The target is a PqqD family peptide modification chaperone from Lactobacillales.

Target sequence: MNLKIYVKDINVRVRKFRDDYYLLANGKTYLLNYLGAVVLKYINTDIDIKDLVFKIKSVFSEQSEETIESDIQAFITFLLDEEVIIEDE

Starting antibody Fv, numbered sequentially along each chain: VH: QVQLVQSGAEVKKPGASVKVSCKASGYTFTDYDINWMRQAPGQGLEWMGWIDPEDGDTTYADKFQGRVTFTLDTSISTAYMELSRLRSDDTAVYYCARMRRIPPTALDYWGQGTLVTVSS VL: DVVMTQSPLSLPVTLGQPASISCRSSQSFLEKFFQVLLHWYLQKPGQSPQLLIYLVSNRASGVPDRFSGSGSGTDFTLKISRVEAEDVGVYYCMQAFAGLFTFGQGTKLEIK

The predicted pose of the binder on its target:
């Protein structure tokens, strides 16, 4: 799955406050952790999920790359269901 | 001093509607969301939703979607909660409380509660 | 939907002794991508709830330092180092996520 096919919805923003990242979407505010912030940073960029996981693998050394990849795929599905992201036409 | 003062107790029949007011003072009304909660007798707290006084945006908990409406009168710093098609299990104390959404905070000030009794 | 589970639901305590209340969020993949915003409220008999601890570990204004909060992930704890008579009431954890709020069932603290 390449993340270039997704785009954040028009009223979605990611903001940094101190050391935390906030996702502002559809009147809702989420506090992201590191992995959530990374995935959202790479939305609509030319990167495959497997390559993203490999790039950041040192951060989650106690979990398999396959587990993290699966969790990222589920997170993308969640973001689509919440209309935080949409498929780029 | 921050205060949220709610309207008085109400007695309603099943099928009716109730409208509870929450008047805010001691702060800039448009800086904080107003949240609504309820507590049935002897039960825990249940969140119903919130309204943003700045733009009127609302979020309703799924359980109340379609039966609850939040409104505002910003000229008198007052929020309203209307619950329609009342059932006996809607008997509860209803609370308003404020929260800043950005950065997110907790429900730091609560109204005194409004008892709504629905009896057949 | 997220479920918040408190333990114990009833907590009789001797004056001056410590008390501990746990709150657990239902397990989901979402904690790998989002932080759980967790708050604690105290509802004293006959009163509205009042904010006690916000963002896991921060005491609200006027809350004595015998109250402390801790935890991460799905498991959170409220501790009272020495219970006083004024601490009687029902304690609620609340998780804020995605603009939605979920209360735990409540823990009734009483002096035995």

Every structure and binding outcome here is computed by a model, not measured.

## Mutant 1: Arginine at light 33

What happens with heavy R101T plus light F29Y, F33R and F34L?

Prediction: The modelled interface deteriorates, so the parent stays. Light F33 normally nestles against target helix residues L35, G36, D71, I72 and F75, while light F34 meets target Y30, L32, F75 and F78. The mutant cannot be placed reliably, perhaps because charged arginine suits this largely hydrophobic surface poorly.

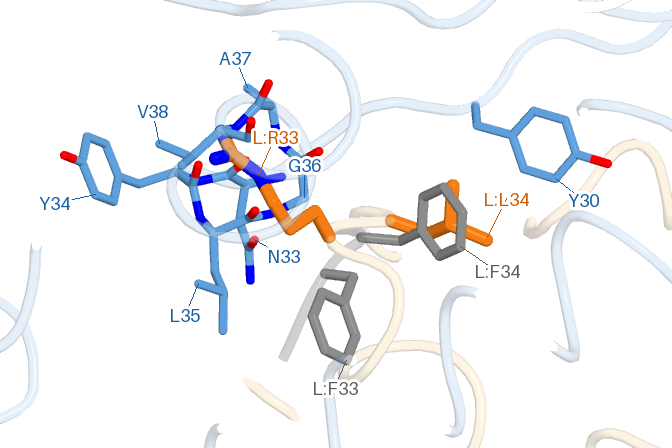
Light F33R and F34L overlaid on the parent's pose near target Y30, L35 and G36, with old side chains gray, new ones orange and target residues blue. Here and below, any dashes link polar atoms that lie close in one sampled model; the discussion ignores those that don't recur across predictions.

## Mutant 2: Lysine and tryptophan

How about heavy R101Q with light F33K and F34W?

Prediction: This set is less likely to bind, by the model, and is dropped. No dependable pose emerges. Heavy R101 only grazes target T29 in the parent, so suspicion falls on the light swaps, which put a charge and a bulkier ring where two phenylalanines fit around target F75.

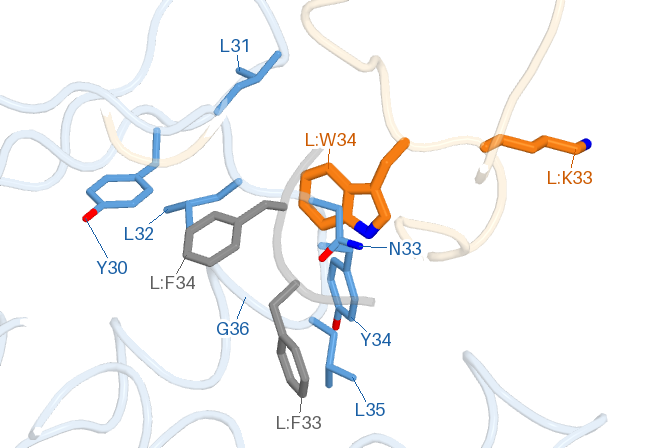
Light F34W and F33K overlaid on the parent's pose, beside target Y30, L32 and L35.

## Mutant 3: Methionine and proline

Do heavy W50M and light K32P matter?

Prediction: The pair is predicted to be harmless but no better, and the parent stays. Heavy M50 loses the tryptophan's contact with target G27. Light P32 still touches target D71 but gives up lysine's salt bridge to it, along with hydrogen bonds to target N33 and Q63. New packing elsewhere, including heavy I102 against target F17 and Y22, may compensate.

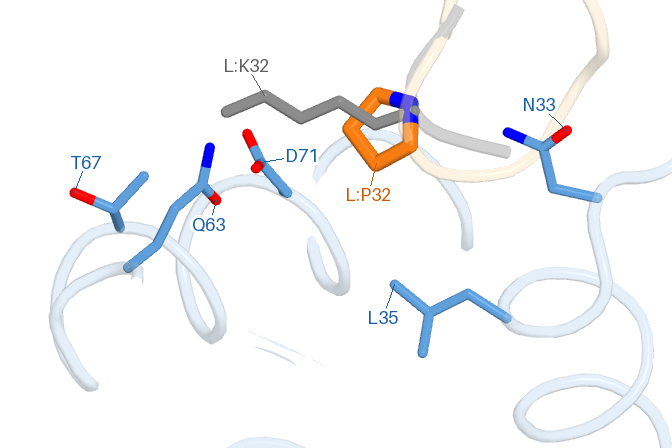
Light K32P with target N33, Q63 and D71.

## Mutant 4: Moving charges around

What comes of heavy R101E and D108E with light E31Y and A96G?

Prediction: The modelled interface holds about level, and the swaps are not kept. Light Y31 merely brushes target N33, where the glutamate's backbone made a hydrogen bond. The other three positions have little or no target contact before or after, which may explain the tolerance.

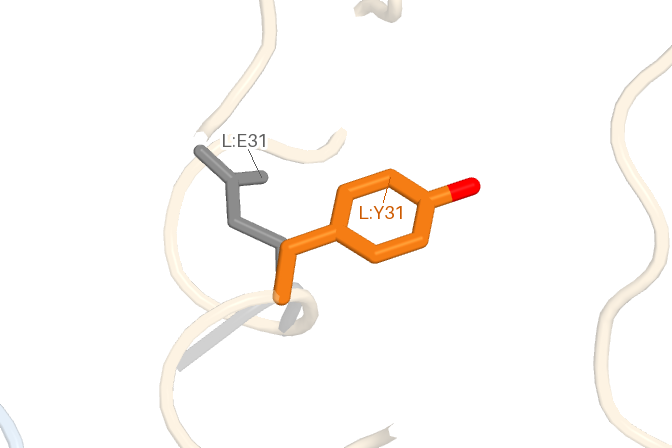
Light E31Y, with no target residue near enough to draw.

## Mutant 5: Proline at heavy 101

Does pairing heavy R101P with light L30N shift the balance?

Prediction: Binding is about as likely as before, by the model, so the parent remains. Heavy P101 gains packing against target F17 and a backbone hydrogen bond to target Y22. Meanwhile, polar light N30 only skims target F78, where leucine sat snugly. Gain and loss may cancel.

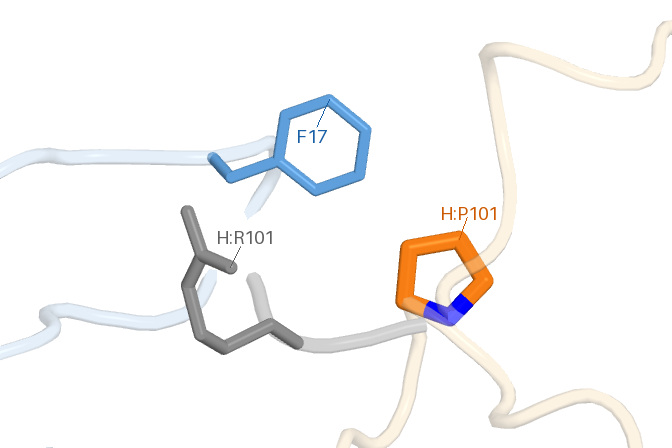
Heavy R101P beside target F17, with the parent overlaid on the new pose.

## Mutant 6: Asparagine at light 33

What do heavy W50Y and light F33N do together?

Prediction: They are predicted to be harmful and are left behind. The model settles on no clear pose. Heavy W50's contact with target G27 was dispensable in mutant 3, so the likelier cause is small, polar asparagine failing to cover target L35, I72 and F75.

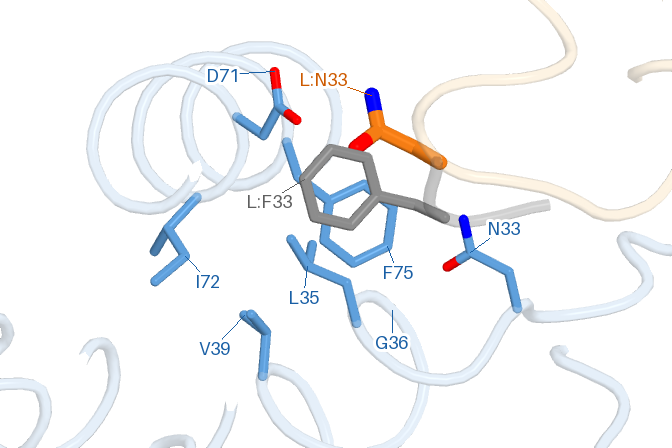
Light F33N among target L35, G36, V39, I72 and F75.

## Mutant 7: Both CDR3 loops

What follows from heavy I102Y and P103A with light A98G?

Prediction: The modelled interface improves greatly, making this the new parent. Where heavy I102 touched target L24, tyrosine lies against target Y22 and hydrogen-bonds to it through the backbone. Heavy 103 remains marginal. Light G98 gives up alanine's packing against target Y30, but neighbouring light G99 gains a backbone hydrogen bond with target T29. Glycine's flexibility may help the loop meet that strand, though no swap is tested alone.

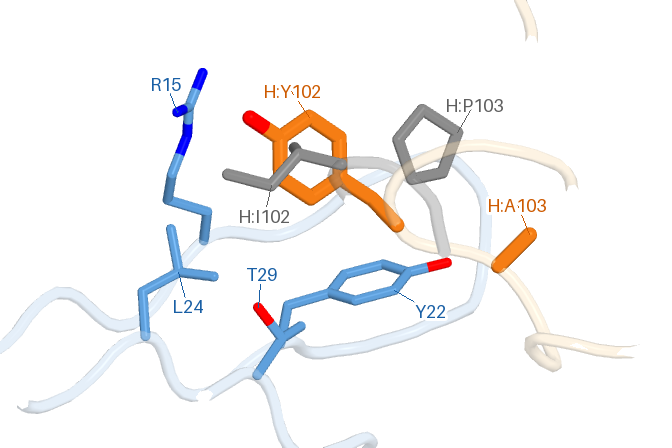
Heavy I102Y and P103A near target Y22, L24 and T29.

## Mutant 8: Two tyrosines and an alanine

How does this parent respond to heavy R100Y with light L30A and F33Y?

Prediction: The mutant is far less likely to bind, by the model, and is discarded. It removes a possible repulsion between heavy R100 and target R18, yet has no trustworthy pose. Alanine probably cannot reach target F78 as light L30 does, and the added hydroxyl at light 33 may fit poorly against the helices.

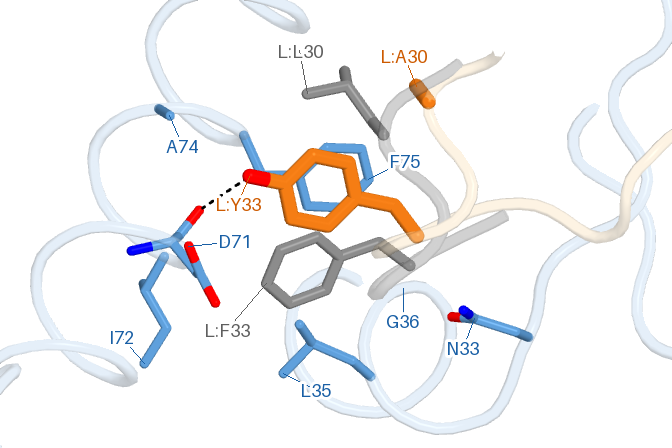
Light F33Y and L30A near target L35, I72 and F75.

## Mutant 9: Around the edges

What about heavy A103P with light L37V, A96G and L100R?

Prediction: The combination is predicted to be helpful and becomes the parent. Light V37 loses leucine's contact with target L31, while the other three positions stay at or beyond the interface's fringe. Elsewhere, heavy P104 regains target Y22, and heavy R100 no longer sits close to the like-charged target R18. These indirect changes may matter, since the swapped residues' own contacts do not explain the gain.

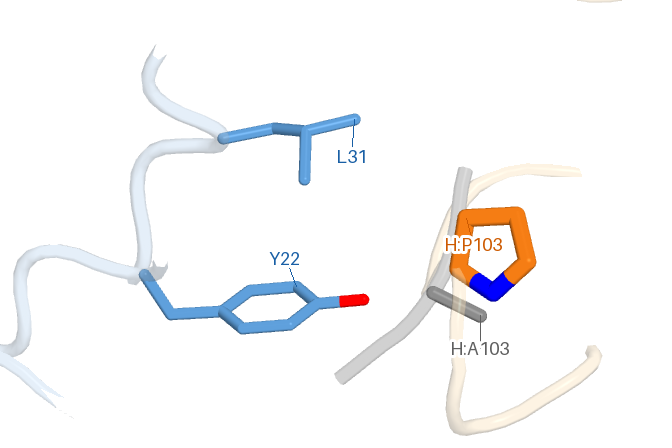
Heavy A103P beside target Y22 and L31.

## Mutant 10: Two light-chain loops

Where do light K32M, F33H, Q35F and G99T lead?

Prediction: The modelled interface deteriorates sharply, and the parent stands. The antibody adopts a different pose, with light F35 taking the patch light F34 occupied and light H33 making no lasting contact. Gone are light Q35's hydrogen bonds to target D20, L31 and L32, light K32's salt bridge, and light G99's bond to target T29. New hydrophobic contacts, including light M32 against target F60 and I68, apparently cannot replace them.

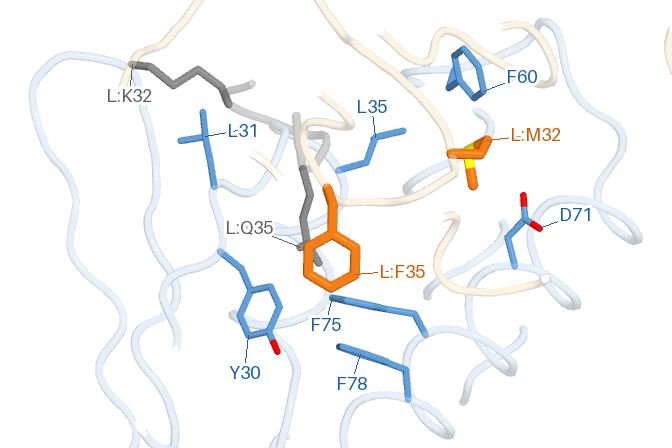
Light Q35F and K32M near target Y30, F60, D71 and F75, with the parent overlaid on the new pose.

## Mutant 11: Branched side chains

What is the effect of light K32R, F33V, F34I and F97Y?

Prediction: These swaps are predicted to be very harmful and are not kept. Light R32 preserves the salt bridge, but light V33 loses target V39, D71 and I72, light I34 loses target L23 and L32, and light Y97 loses target F78. Hydrophobic character alone seems insufficient, as short, branched side chains lack a phenyl ring's reach.

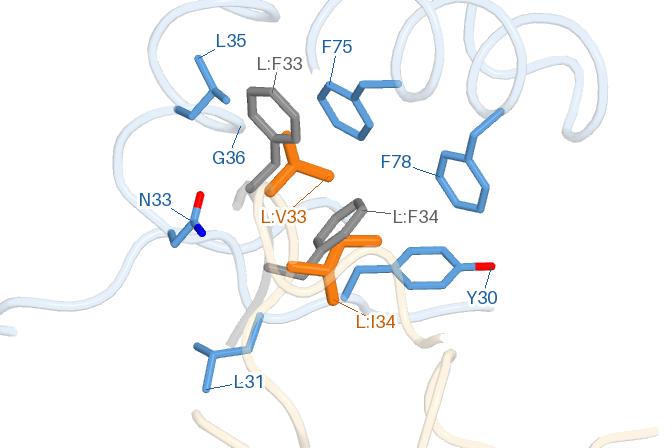
Light F33V and F34I with target Y30, L35, F75 and F78.

## Mutant 12: Smaller and more polar in CDR-L1

How do light L30V, K32T, F33N and G98D fare?

Prediction: By the model, binding becomes much less likely, so the parent is retained. With the pose uncertain, any explanation is tentative. Threonine cannot form lysine's salt bridge with target D71, and asparagine again replaces the ring that spans the target's helices.

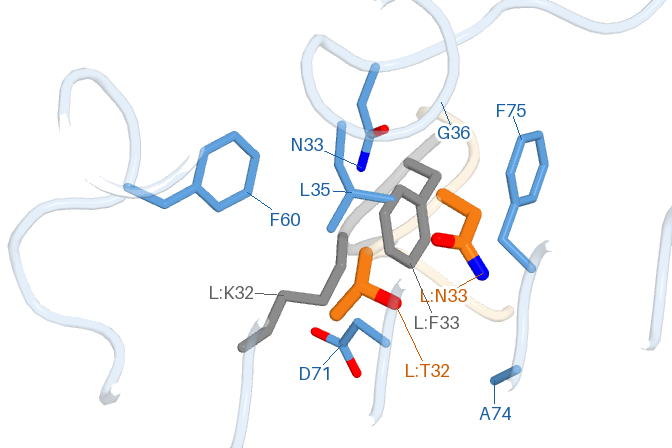
Light F33N and K32T near target L35, D71 and F75.

## Mutant 13: Light 34 and 35

What if the only swaps are light F34P and Q35M?

Prediction: The modelled interface deteriorates severely, and the pair is dropped. No convincing pose appears, even with light F33 intact. Proline removes the ring contacting target Y30, F75 and F78 and may distort the neighbouring backbone bonds. Methionine cannot reproduce glutamine's hydrogen bond to target D20.

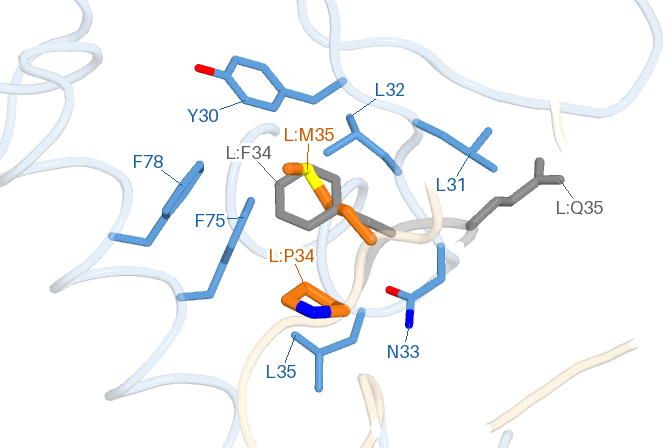
Light F34P and Q35M beside target Y30, L31, L32 and F78.

## Mutant 14: Resizing hydrophobic residues

What does heavy Y102W do alongside light F33V, F34L and G98V?

Prediction: The set is predicted to be strongly harmful, leaving the parent in place. The model cannot position it with confidence. Both light phenylalanines shrink, as in mutant 11, although extra bulk at heavy 102 near target F17 and Y22, or at light 98 near target T29, could contribute.

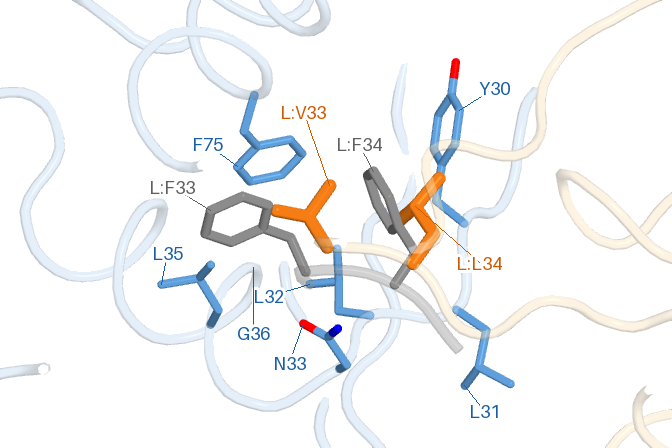
Light F33V and F34L near target Y30, L32, L35 and F75.

## Mutant 15: Glycine and aspartate

How do heavy T105G and light G98D play out?

Prediction: The modelled interface improves, and both swaps carry forward. Light D98 keeps the backbone hydrogen bond with target T29 and adds packing against target K28 and Y30, where the lysine may welcome a negative charge. Heavy 105 has no stable target contact either way, but glycine may let its loop settle: heavy R101 gains target F17, and heavy Y102 gains target L31. Either swap could be responsible.

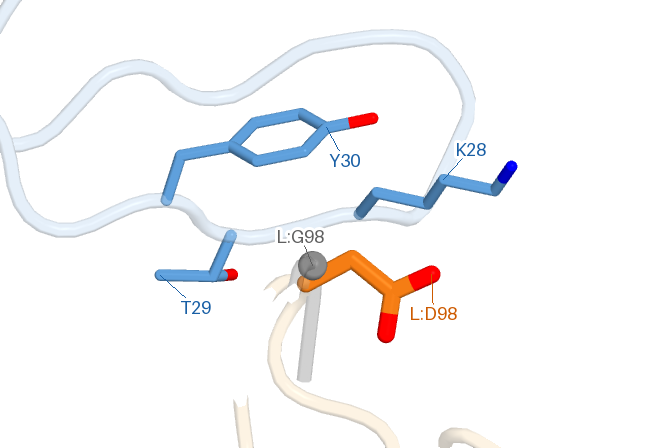
Light G98D with target K28, T29 and Y30.

## Mutant 16: One proline out, another in

What results from heavy P103S with light K32P?

Prediction: This mutant is much less likely to bind, by the model, and is set aside. Light P32 loses the salt bridge to target D71 and the backbone bond to target N33. Heavy S103 stays peripheral, but heavy R101 lets go of target F17 and Y22. Since mutant 3 tolerated light K32P, the cost may depend on the parent or the accompanying swap.

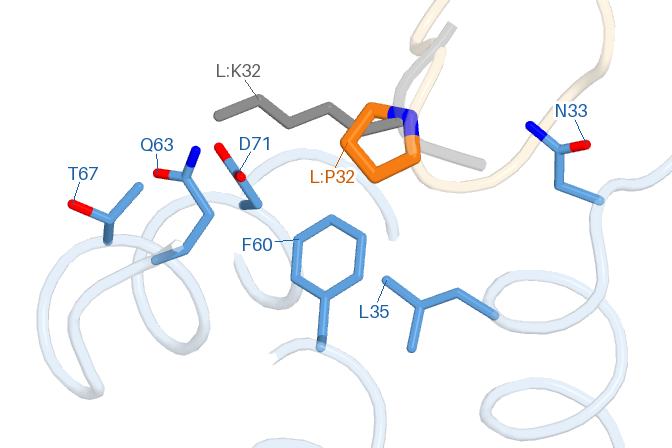
Light K32P near target N33, L35 and D71.

## Mutant 17: Isoleucine and proline

And if light K32P comes with heavy Y102I instead?

Prediction: The pair is predicted to be very harmful, so the parent stays. Light P32 loses the same bonds. Heavy I102 keeps target F17 but trades target D20 and L31 for Y22, and heavy R101 again loses its hold. Weakening two loops at once may be the problem.

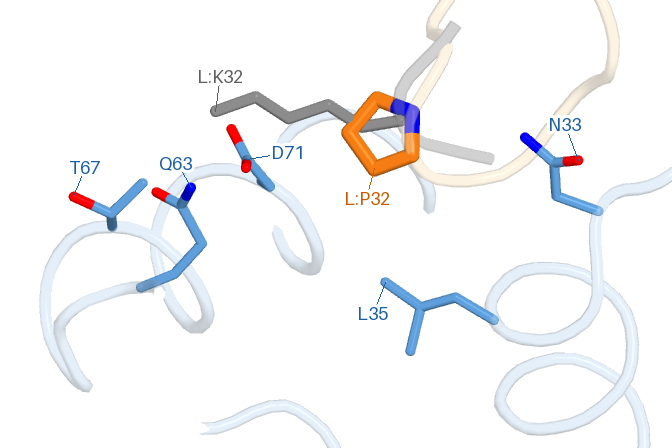
Light K32P beside target N33, T67 and D71.

## Mutant 18: Leucine and histidine

What changes with heavy P103L and light G99H?

Prediction: The modelled interface deteriorates greatly, and neither swap is kept. Light H99 rests against target T29 but loses glycine's backbone hydrogen bond, perhaps because a side chain disfavors the required loop shape. Heavy L103 only grazes target Y22, while heavy Y102 shifts from target D20 and L31 toward Y22.

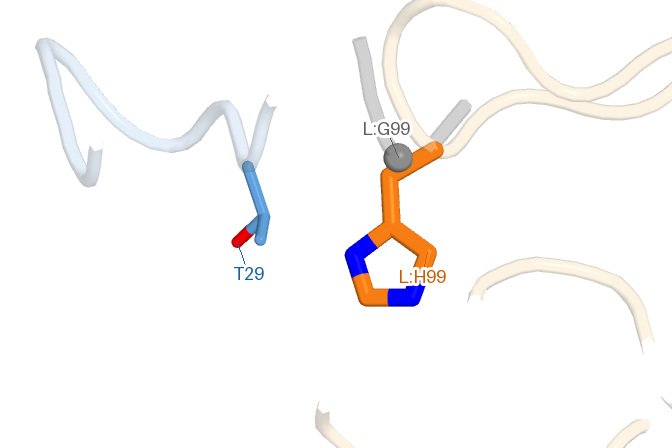
Light G99H next to target T29.

## The resulting design

Mutant 15 is the best overall and, by the model, far more likely to bind than the start, with a confidently predicted interface. Its net swaps are heavy I102Y and T105G, and light L37V, A96G, A98D and L100R.

Final sequence: VH: QVQLVQSGAEVKKPGASVKVSCKASGYTFTDYDINWMRQAPGQGLEWMGWIDPEDGDTTYADKFQGRVTFTLDTSISTAYMELSRLRSDDTAVYYCARMRRYPPGALDYWGQGTLVTVSS VL: DVVMTQSPLSLPVTLGQPASISCRSSQSFLEKFFQVVLHWYLQKPGQSPQLLIYLVSNRASGVPDRFSGSGSGTDFTLKISRVEAEDVGVYYCMQGFDGRFTFGQGTKLEIK

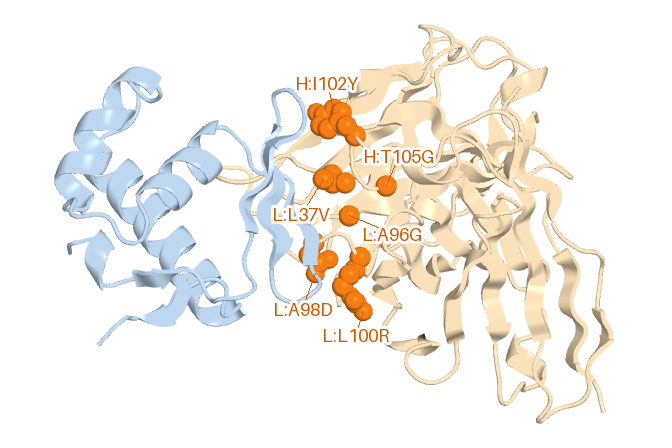
The whole final complex, with the target pale blue, the binder pale orange and side chains that differ from the start as orange spheres.

## What this target wants

The predictions favor phenylalanines at light 33 and 34, covering the hydrophobic surface around target L35, I72, F75 and F78, with light L30 and F97 alongside. Polar partners flank this core: light K32 offers a positive charge to target D71, and light Q35 hydrogen-bonds to target D20 and the nearby backbone.

Along the target's strands, the favored design has aspartate at light 98 and glycine at light 99, both pairing with the backbone of target T29. Heavy R101, aromatic Y102 and P104 cover the area around target F17 and Y22.

The predictions argue against charged, polar or smaller residues at light 33, and even tyrosine there. They also disfavor replacing light F34, making light 35 hydrophobic, adding a side chain at light 99, or combining proline at light 32 with changes at heavy 102 or 103. Because the swaps always come in groups, each of these preferences remains an inference.